Side-chain changes in a minibinder against a putative pre-16S rRNA nuclease

The target, a putative pre-16S rRNA nuclease from Verrucomicrobiota, or possibly one domain of it: MPNYLGVDYGTKRIGLAWADDLGIALPIGAFPGVDDSSYLEKFREVVEQKKINEIIVGYPIHMDGTVGIRAKEVDIFIKTIEETFKIPVHRVDERLTSVAAEQAIGKQSAKKKKQNLGKIDASAAGLILHDFIENRKIIAPPGI

The starting binder, of 65 residues: SEEERRRRAKRRLKRILKERLRDDLENKYPNMYEEPPEYEEYKDEYEIYSEFIDRQVDRRFEALQ

Structure prediction before any mutation:
């Protein structure tokens, strides 16, 4: 039974969401980013609590389809996660995901928007996860 | 009717997911009834994440039409 973890990578904050075979992501929250020495311990707590067996990470691709330095940072993060947990990690194109997450939260004052940065990150992780799950459902109609 | 069954299934899925969200947030904010800032953050997260759930469930059922 799949238990998916969706990840919105960041140096300051990591957004997390999870889903089971119901296929709808639940945002979890924002967690310490890779600049924080505790990030891997917090990440492990979520993986264990939710019994995660597949991890999906947003992959930052420039709008022209090329990859830059941020994608290389994500590749390093992914390698660390794979080596630490021995769980399959999948990449999902995250172009426009942060904008979509902000729009999903709705219009807010500048003060409220700053207070909600972590909620934006968690919702972005949810959209990343949802996109992965929906692509799987589209790939193969049964051999009918 | 099929439309009524679809509406019931959608409402049930939302209820299940929101119950999970509530459980997760209550574990995250165990002192919210004693600490006003915790209660405010619980409310803010529940509002935003429950709307996210609603939208994703709605989109799933619209795709099945």
């Amino acid at each position: 039974m799949p238990n998916y973890l969706g990840v919105d990578y960041g140096t300051k904050r990591i957004g997390l969401a999870w889903a089971d075979d119901l296929g709808i992501a639940l945002p979890i929250g924002a967690f310490p980013g890779v600049d924080d020495s505790s990030y891997l311990e917090k990440f492990r707590e979520v993986v264990e609590q939710k019994k995660i067996n597949e991890i999906i990470v947003g992959y930052p691709i420039h709008m022209d389809g090329t990859v830059g330095i941020r994608a290389k940072e994500v590749d390093i993060f992914i390698k660390t996660i794979e080596e630490t947990f021995k769980i399959p990690v999948h990449r999902v194109d995250e172009r426009l995901t942060s904008v979509a997450a902000e729009q999903a939260i709705g219009k807010q004052s500048a003060k409220k928007k700053k207070q909600n940065l972590g909620k934006i990150d968690a919702s972005a992780a949810g959209l990343i996860l949802h996109d992965f799950i929906e692509n799987r459902k589209i790939i193969a109609p049964p051999g009918i | 009717s099929e439309e009524e069954r679809r509406r019931r299934a959608k409402r049930r899925l939302k209820r299940i997911l929101k119950e999970r969200l509530r459980d997760d947030l209550e574990n995250k904010y165990p002192n919210m009834y004693e600490e006003p800032p915790e209660y405010e953050e619980y409310k803010d997260e529940y509002e935003i994440y429950s709307e996210f759930i609603d939208r994703q469930v709605d989109r799933r059922f619209e795709a099945l039409q």

The site joins a target loop and strand, from Asp20 to Pro27, with neighbouring helices that carry Ile105, Lys119, Leu127 and His130. The binder's first helix lies along the loop, while its second spans both loop and helices. The structures and effects described here come from a structural model and, though plausible, have not been verified by experiment. Each candidate is made from, and compared with, the best design so far, called the parent. Changes always refer to the binder.

1. In Leu21Phe+Tyr49Leu, the original leucine only grazes target Leu26 and Pro27, while the tyrosine rests on target Pro27, Lys119 and Ala122. The variant is predicted to bind far worse, and no reliable binding arrangement emerges. Leucine may cover this patch less well than a flat ring, or phenylalanine may crowd position 21.

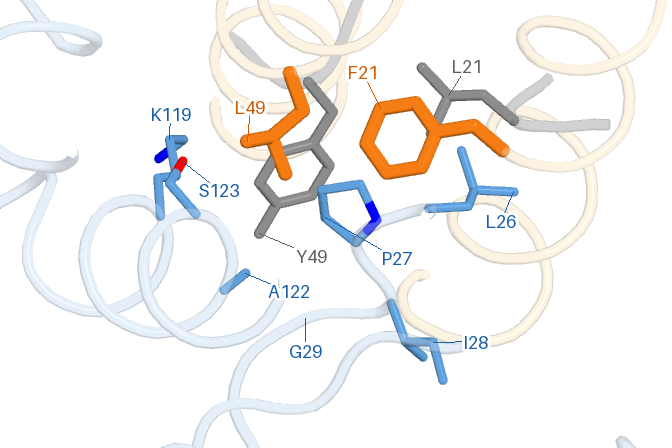
Tyr49Leu and Leu21Phe near target Leu26, Pro27, Lys119 and Ala122, with old side chains gray, new ones orange and target residues blue. Dashes in these pictures mark polar contacts in a single prediction; the text goes by what most predictions agree on, which may be fewer bonds.

2. Leu13Phe+Glu45Asp alters a first-helix leucine lying on target Leu22 and a second-helix glutamate lying along target Lys119. It is predicted to reduce affinity. Phe13 additionally reaches target Ile24 and Ile144, and Asp45 forms a salt bridge with Lys119, but binder Phe52 leaves target Ser123. These mostly favorable-looking contacts do not explain the loss.

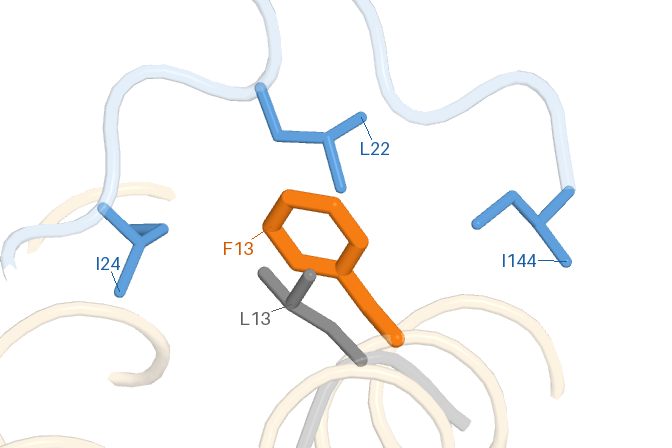
Leu13Phe beside target Leu22, Ile24 and Ile144.

3. Ile48Phe+Ile53Val replaces one isoleucine packed against target Ile105 and Lys119 and another that skims target Ala25 and Leu26. The variant wins on predicted affinity and becomes the parent. Phe48 keeps the old contacts and adds target Asn116, while Val53 stays marginal. Binder Arg59 gains a salt bridge to target Glu134, although binder Glu41 and Arg55 lose their holds on target Lys119 and Ala104. The ring plausibly fills the space between Ile105 and the aliphatic stem of Lys119 better, but its contribution is not isolated.

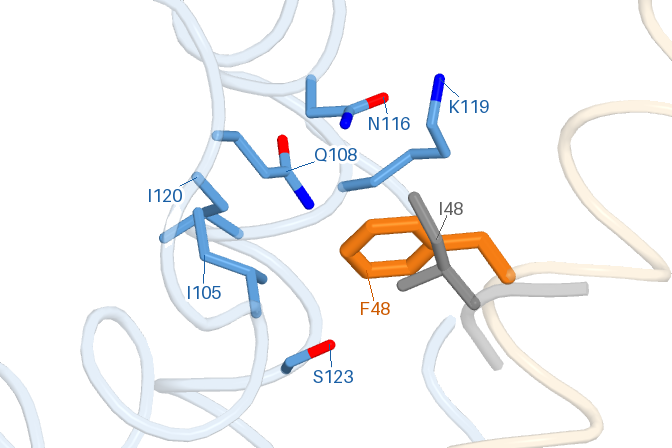
Ile48Phe among target Ile105, Asn116 and Lys119.

4. Consider Arg20Phe+Phe52Tyr. The arginine pairs with target Asp20 and lies over Leu22 and Leu26; the phenylalanine sits among target Pro27, Ser123, Gly126, Leu127 and His130. The pair is predicted to hurt binding severely, leaving the binder's placement uncertain. Either change could be responsible, since one removes a charge pair and the other brings a hydroxyl into a largely nonpolar hollow.

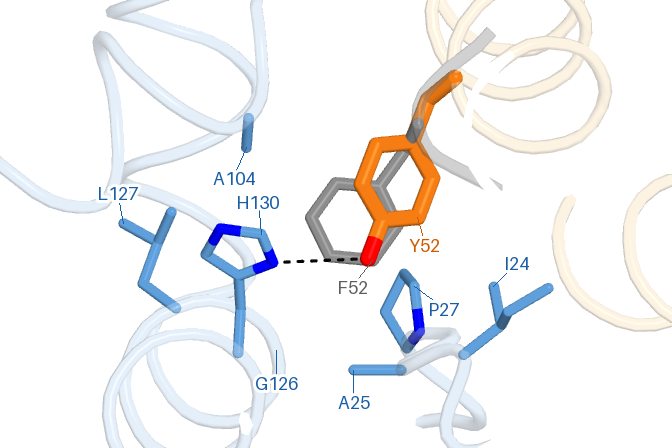
Phe52Tyr near target Pro27, Gly126, Leu127 and His130.

5. Leu21Ala+Arg59Lys shortens both the leucine at the edge of target Leu26 and Pro27 and the arginine paired with target Glu134. The variant is expected to bind much worse. Ala21 contacts Leu26, but Lys59 gives up the salt bridge and merely brushes target His130. Binder Leu17 and Arg20 also leave Leu26, and binder Asp24 loses a hydrogen bond to target Trp18, suggesting that the first helix sits less well.

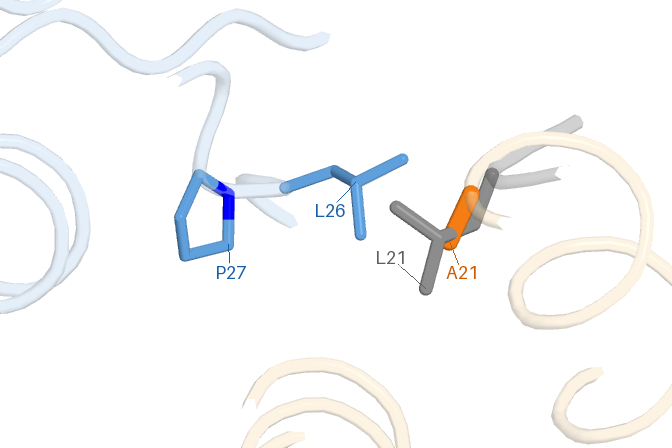
Leu21Ala beside target Leu26 and Pro27.

6. Phe52Leu+Arg59His changes the ring in the target's Pro27–Leu127 hollow and the partner of target Glu134. It is predicted roughly to preserve affinity, and the parent stays. Leu52 keeps the ring's contacts except target His130, and His59 makes no salt bridge. Binder Phe48 adds target Ile120, and binder Gln56 hydrogen-bonds to the backbone of target Ala25. Leucine seems to fill the hollow adequately, and the bridge from position 59 appears dispensable here.

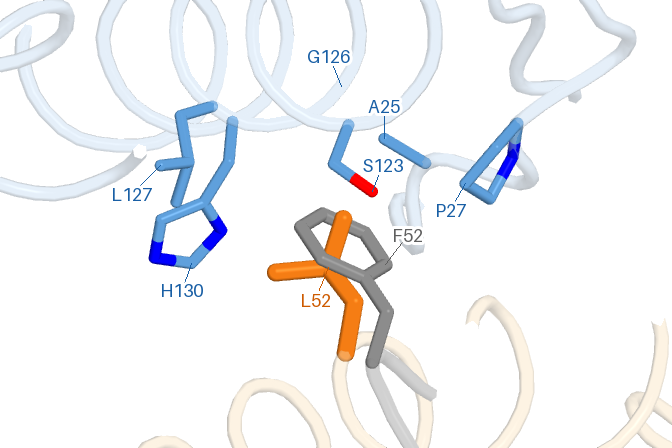
Phe52Leu among target Pro27, Ser123, Gly126 and Leu127.

7. Phe48Leu+Tyr49Phe alters adjacent rings that both touch target Lys119, the first alongside target Ile105 and Asn116, the second alongside Pro27 and Ala122. The variant loses heavily on predicted affinity, and the model cannot place it with confidence. Lost bulk at 48 or the missing hydroxyl at 49 may matter, although the parent shows no hydrogen bond from that hydroxyl to the target.

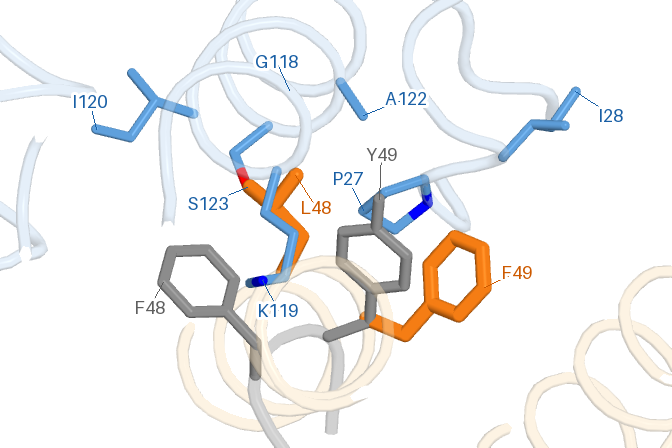
Tyr49Phe and Phe48Leu, laid onto the parent's pose, near target Pro27, Lys119 and Ala122.

8. Consider Phe48Tyr+Phe52Glu, which replaces the rings facing target Ile105 and Leu127, respectively. It is predicted to hurt binding greatly. Tyr48 retains only target Lys119, Glu52 scarcely meets target Ser123 and Leu127, and binder Val57 leaves target Ile24. Burying a carboxylate without a countercharge is costly, which probably keeps Glu52 out of the hollow; the added hydroxyl may also suit Ile105 poorly.

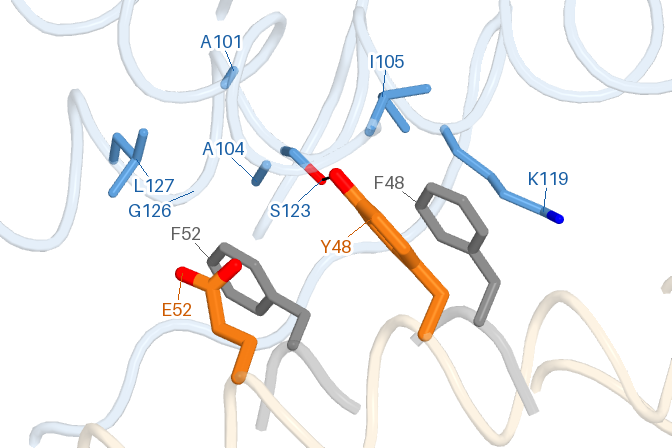
Phe48Tyr and Phe52Glu near target Ile105, Lys119, Ser123 and Leu127.

9. Lys28Ser+Phe52Met changes a lysine in light contact with target Ile28 and Gly29, and the ring between target Pro27 and Leu127. The variant is predicted to bind far worse. The binder shifts, Ser28 remains peripheral, and Met52 holds only Leu127. Binder Gln56 also loses its hydrogen bond to target His130. Methionine is hydrophobic, but its flexible, unbranched chain may fit the hollow less firmly than phenylalanine or leucine.

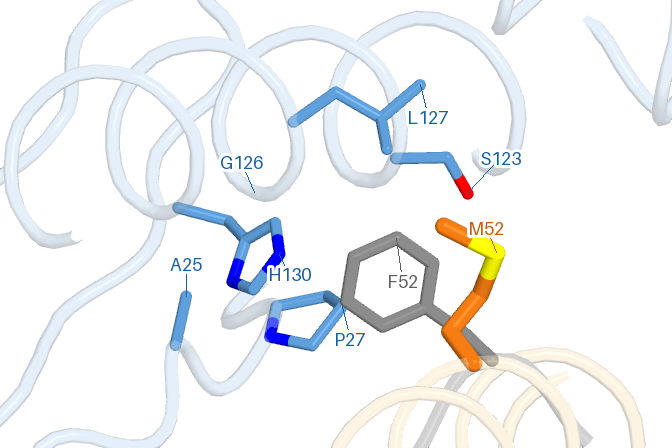
Phe52Met near target Pro27, Gly126 and Leu127.

10. Leu13Tyr+Phe48Leu enlarges the residue on target Leu22 and shrinks the one on target Ile105, Asn116 and Lys119. It is predicted to reduce affinity sharply. Tyr13 adds target Ile24, but Leu48 no longer reaches Asn116, and binder Leu17 and Arg20 leave target Leu26. Binder Asp24 also loses its bond to target Trp18. Both helices may therefore be less well seated.

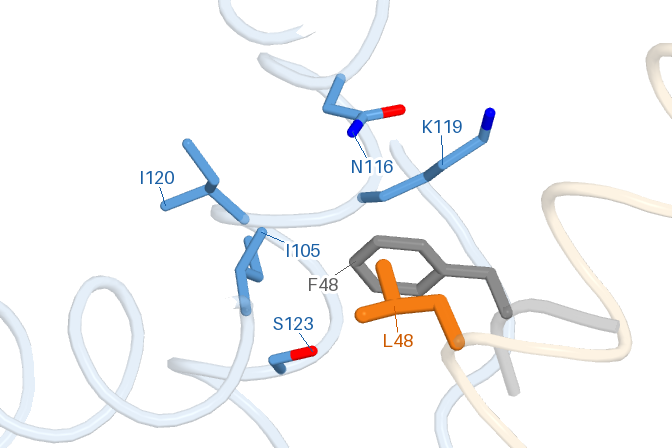
Phe48Leu among target Ile105, Asn116 and Lys119.

11. Lys28Asn+Phe52Ala replaces the lysine bordering target Ile28 and the ring lying over target Gly126 and Leu127. Against the parent, the variant loses by a wide margin on predicted affinity. Neither new residue keeps a stable hold on the target, and the binder moves, bringing its Tyr29 onto target Ile28 and Phe31. A methyl group is probably too small to anchor the second helix in the hollow.

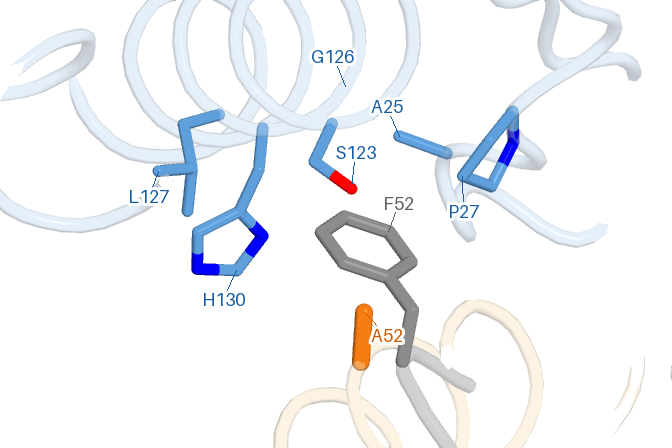
Phe52Ala near target Pro27, Ser123, Gly126 and Leu127.

12. Consider Phe52Val+Arg60Leu. Besides the ring beside target Pro27 and Leu127, it removes an arginine that lies on target Ile24 and hydrogen-bonds to the backbone of Leu22 and Gly23. It is predicted to hurt binding badly, with no dependable model of the complex. Valine may be too short for the hollow, and a leucine side chain at 60 cannot donate hydrogen bonds.

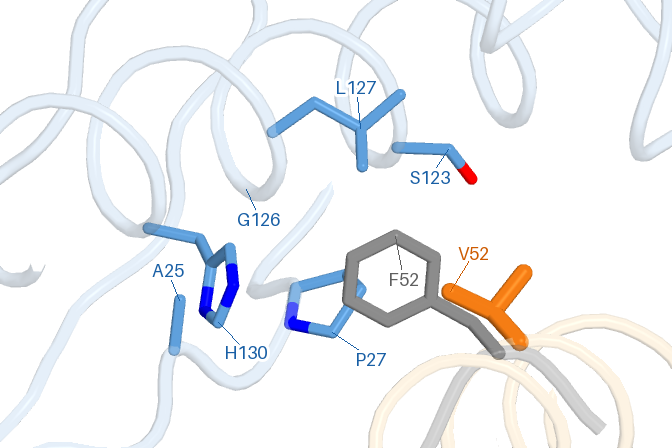
Phe52Val near target Ala25, Pro27 and Leu127.

13. Tyr49Trp+Arg59Tyr changes the tyrosine on target Pro27, Lys119 and Ala122, and the arginine bridging to target Glu134. The variant is expected to bind much worse, and its position on the target is unresolved. Since the bridge has been lost before at no apparent cost, an oversized indole at 49 is a plausible cause, though Tyr59 cannot be excluded.

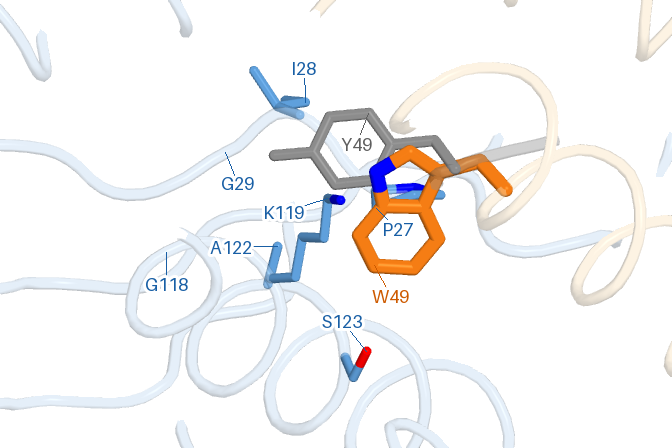
Tyr49Trp near target Pro27, Lys119 and Ala122.

14. Leu13Tyr+Arg59Ala replaces the leucine on target Leu22 and truncates the partner of target Glu134. It is predicted to reduce affinity. Tyr13 spreads over target Leu22, Ile24 and Ile144, Ala59 makes no lasting contact, and binder Phe52 leaves target His130. As with phenylalanine at 13, a wider footprint brings no net benefit, but the contacts do not reveal which change is costly.

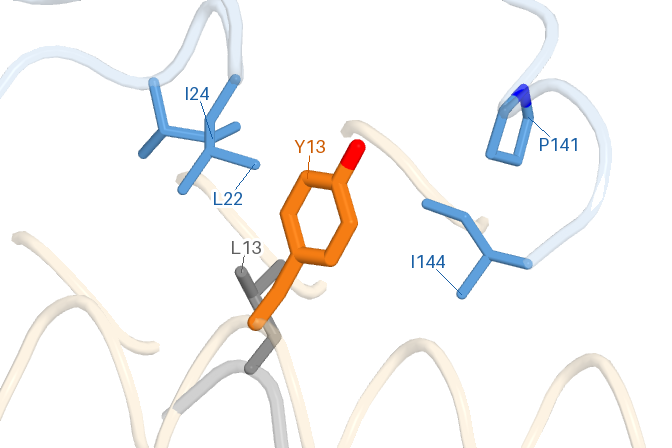
Leu13Tyr beside target Leu22, Ile24 and Ile144.

15. Leu13Ser+Arg20Lys alters two residues that cover target Leu22, the arginine also touching target Leu26 and pairing with Asp20. The variant loses heavily on predicted affinity, and no trustworthy docked structure results. Serine offers little nonpolar surface, and lysine, although still positive, may not reproduce the reach and flat face of arginine's guanidinium group.

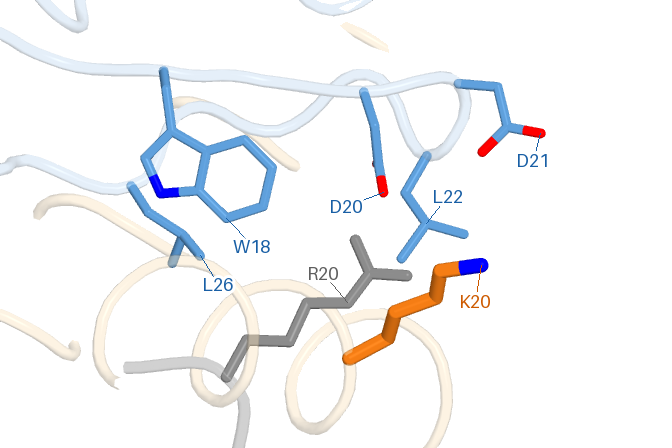
Arg20Lys, laid onto the parent's pose, near target Asp20, Asp21, Leu22 and Leu26.

16. Consider Asp24Ser+Arg60Trp. The aspartate hydrogen-bonds to target Trp18 and pairs with Lys50, while the arginine binds the target loop from Leu22 to Ile24. The combination is predicted to hurt binding greatly. Ser24 still touches Trp18 but holds Lys50 through only a hydrogen bond. Trp60 keeps Ile24 and reaches target Ile139, Pro141 and Pro142, without the backbone bonds. The added nonpolar contact apparently cannot repay the lost polar interactions.

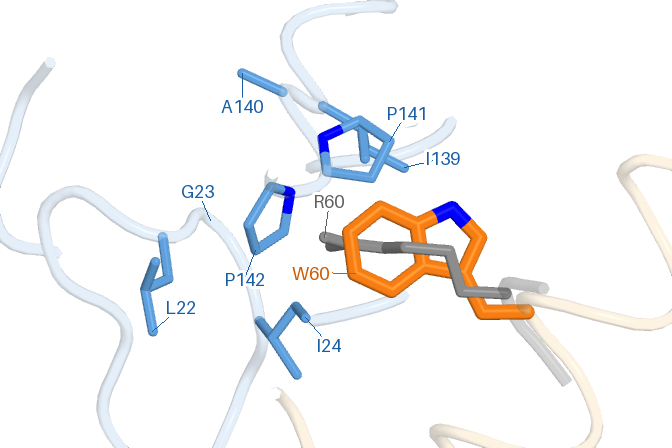
Arg60Trp near target Ile24, Ile139, Pro141 and Pro142.

17. Phe48Leu+Arg55Glu replaces the ring on target Ile105, Asn116 and Lys119 and reverses a charge that just grazes target Ala104. The variant is predicted to bind worse. Leu48 again misses Asn116, Glu55 has no persistent partner, and binder Phe52 leaves target Ser123 and His130. Binder Glu41 regains its bridge to Lys119 as Arg59 loses its own to target Glu134. Every candidate with Leu48 has lost, which suggests that the larger ring matters.

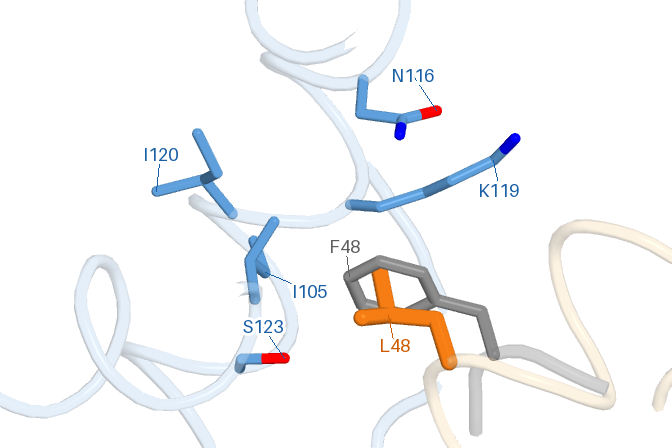
Phe48Leu beside target Ile105, Asn116, Lys119 and Ile120.

18. Leu17Ala+Arg60Lys trims a leucine resting on target Ile24 and Leu26 and exchanges the arginine bonded to the backbone of target Leu22 and Gly23. It is predicted to enhance affinity and becomes the parent. Ala17 keeps Ile24, while Lys60 trades the loop for a salt bridge with target Glu134. Binder Leu13, Ile16 and Arg55 gain target Ile24, Leu22 and Ala104, respectively, although binder Val57 leaves Ile24. The smaller alanine may let the first helix settle against the loop, and the new charge pair may also help; the two effects cannot be separated.

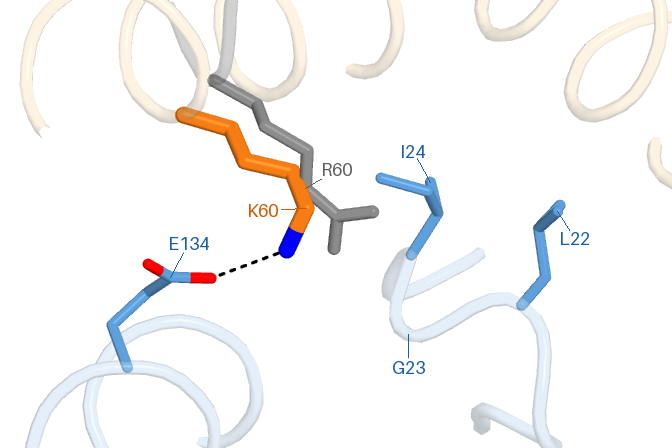
Arg60Lys near target Leu22, Gly23, Ile24 and Glu134.

19. Lys28Glu+Gln56Glu changes a lysine now hydrogen-bonded to the backbone of target Ile28, and a glutamine that lies on target Ile24 and bonds to both His130 and the Ala25 backbone. The variant loses by a large margin on predicted affinity. Glu28 forfeits its bond, and Glu56 keeps only His130. A likely reason is that carboxylates cannot donate hydrogen bonds to backbone carbonyls, as the amine and amide can.

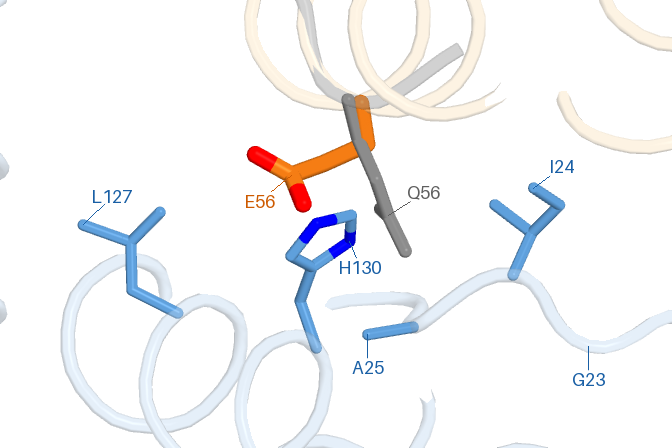
Gln56Glu near target Ile24, Ala25 and His130.

The best design overall is candidate 18, which carries Leu17Ala+Ile48Phe+Ile53Val+Arg60Lys. Its interface is confidently modelled, and it is predicted to bind better than the starting binder.

Its sequence: SEEERRRRAKRRLKRIAKERLRDDLENKYPNMYEEPPEYEEYKDEYEFYSEFVDRQVDRKFEALQ

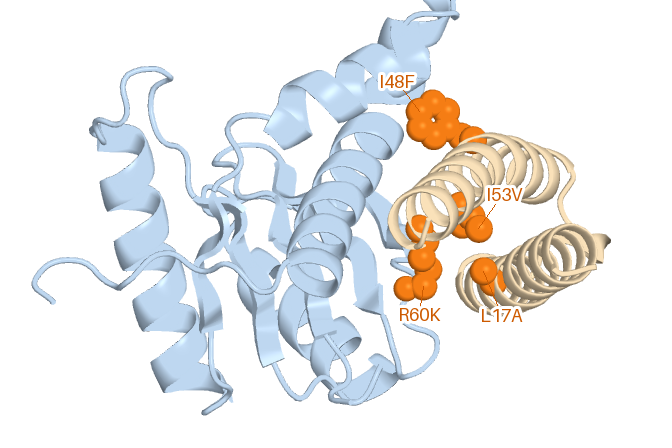
The final complex, with the target pale blue, the binder pale orange and the side chains that differ from the start as orange spheres.

Because the changes come in pairs, the preferences of single positions remain inferences. The predictions favor a hydrophobic core on the binder's second helix: phenylalanine at 48 against target Ile105, Asn116 and Lys119; tyrosine at 49 against target Pro27 and Ala122; and phenylalanine, or possibly leucine, at 52 over target Gly126 and Leu127. Beside this core they favor glutamine at 56, bonding to target Ala25 and His130, and lysine at 60, pairing with target Glu134.

On the binder's first helix, the predictions favor leucine at 13 and, in combination with Lys60, alanine at 17, facing the target's Leu22–Ile24 loop. They also favor keeping Arg20 opposite target Asp20 and Asp21, Asp24 opposite target Trp18 and Lys50, and Lys28 at the backbone of target Ile28.

The predictions weigh against small, polar or unbranched residues at 52, leucine or tyrosine at 48, the replacements tried for Tyr49, and acids in place of the donors at 28 and 56. Large rings at 13 or 60 touch more of the target, yet every candidate carrying one is predicted to bind more weakly.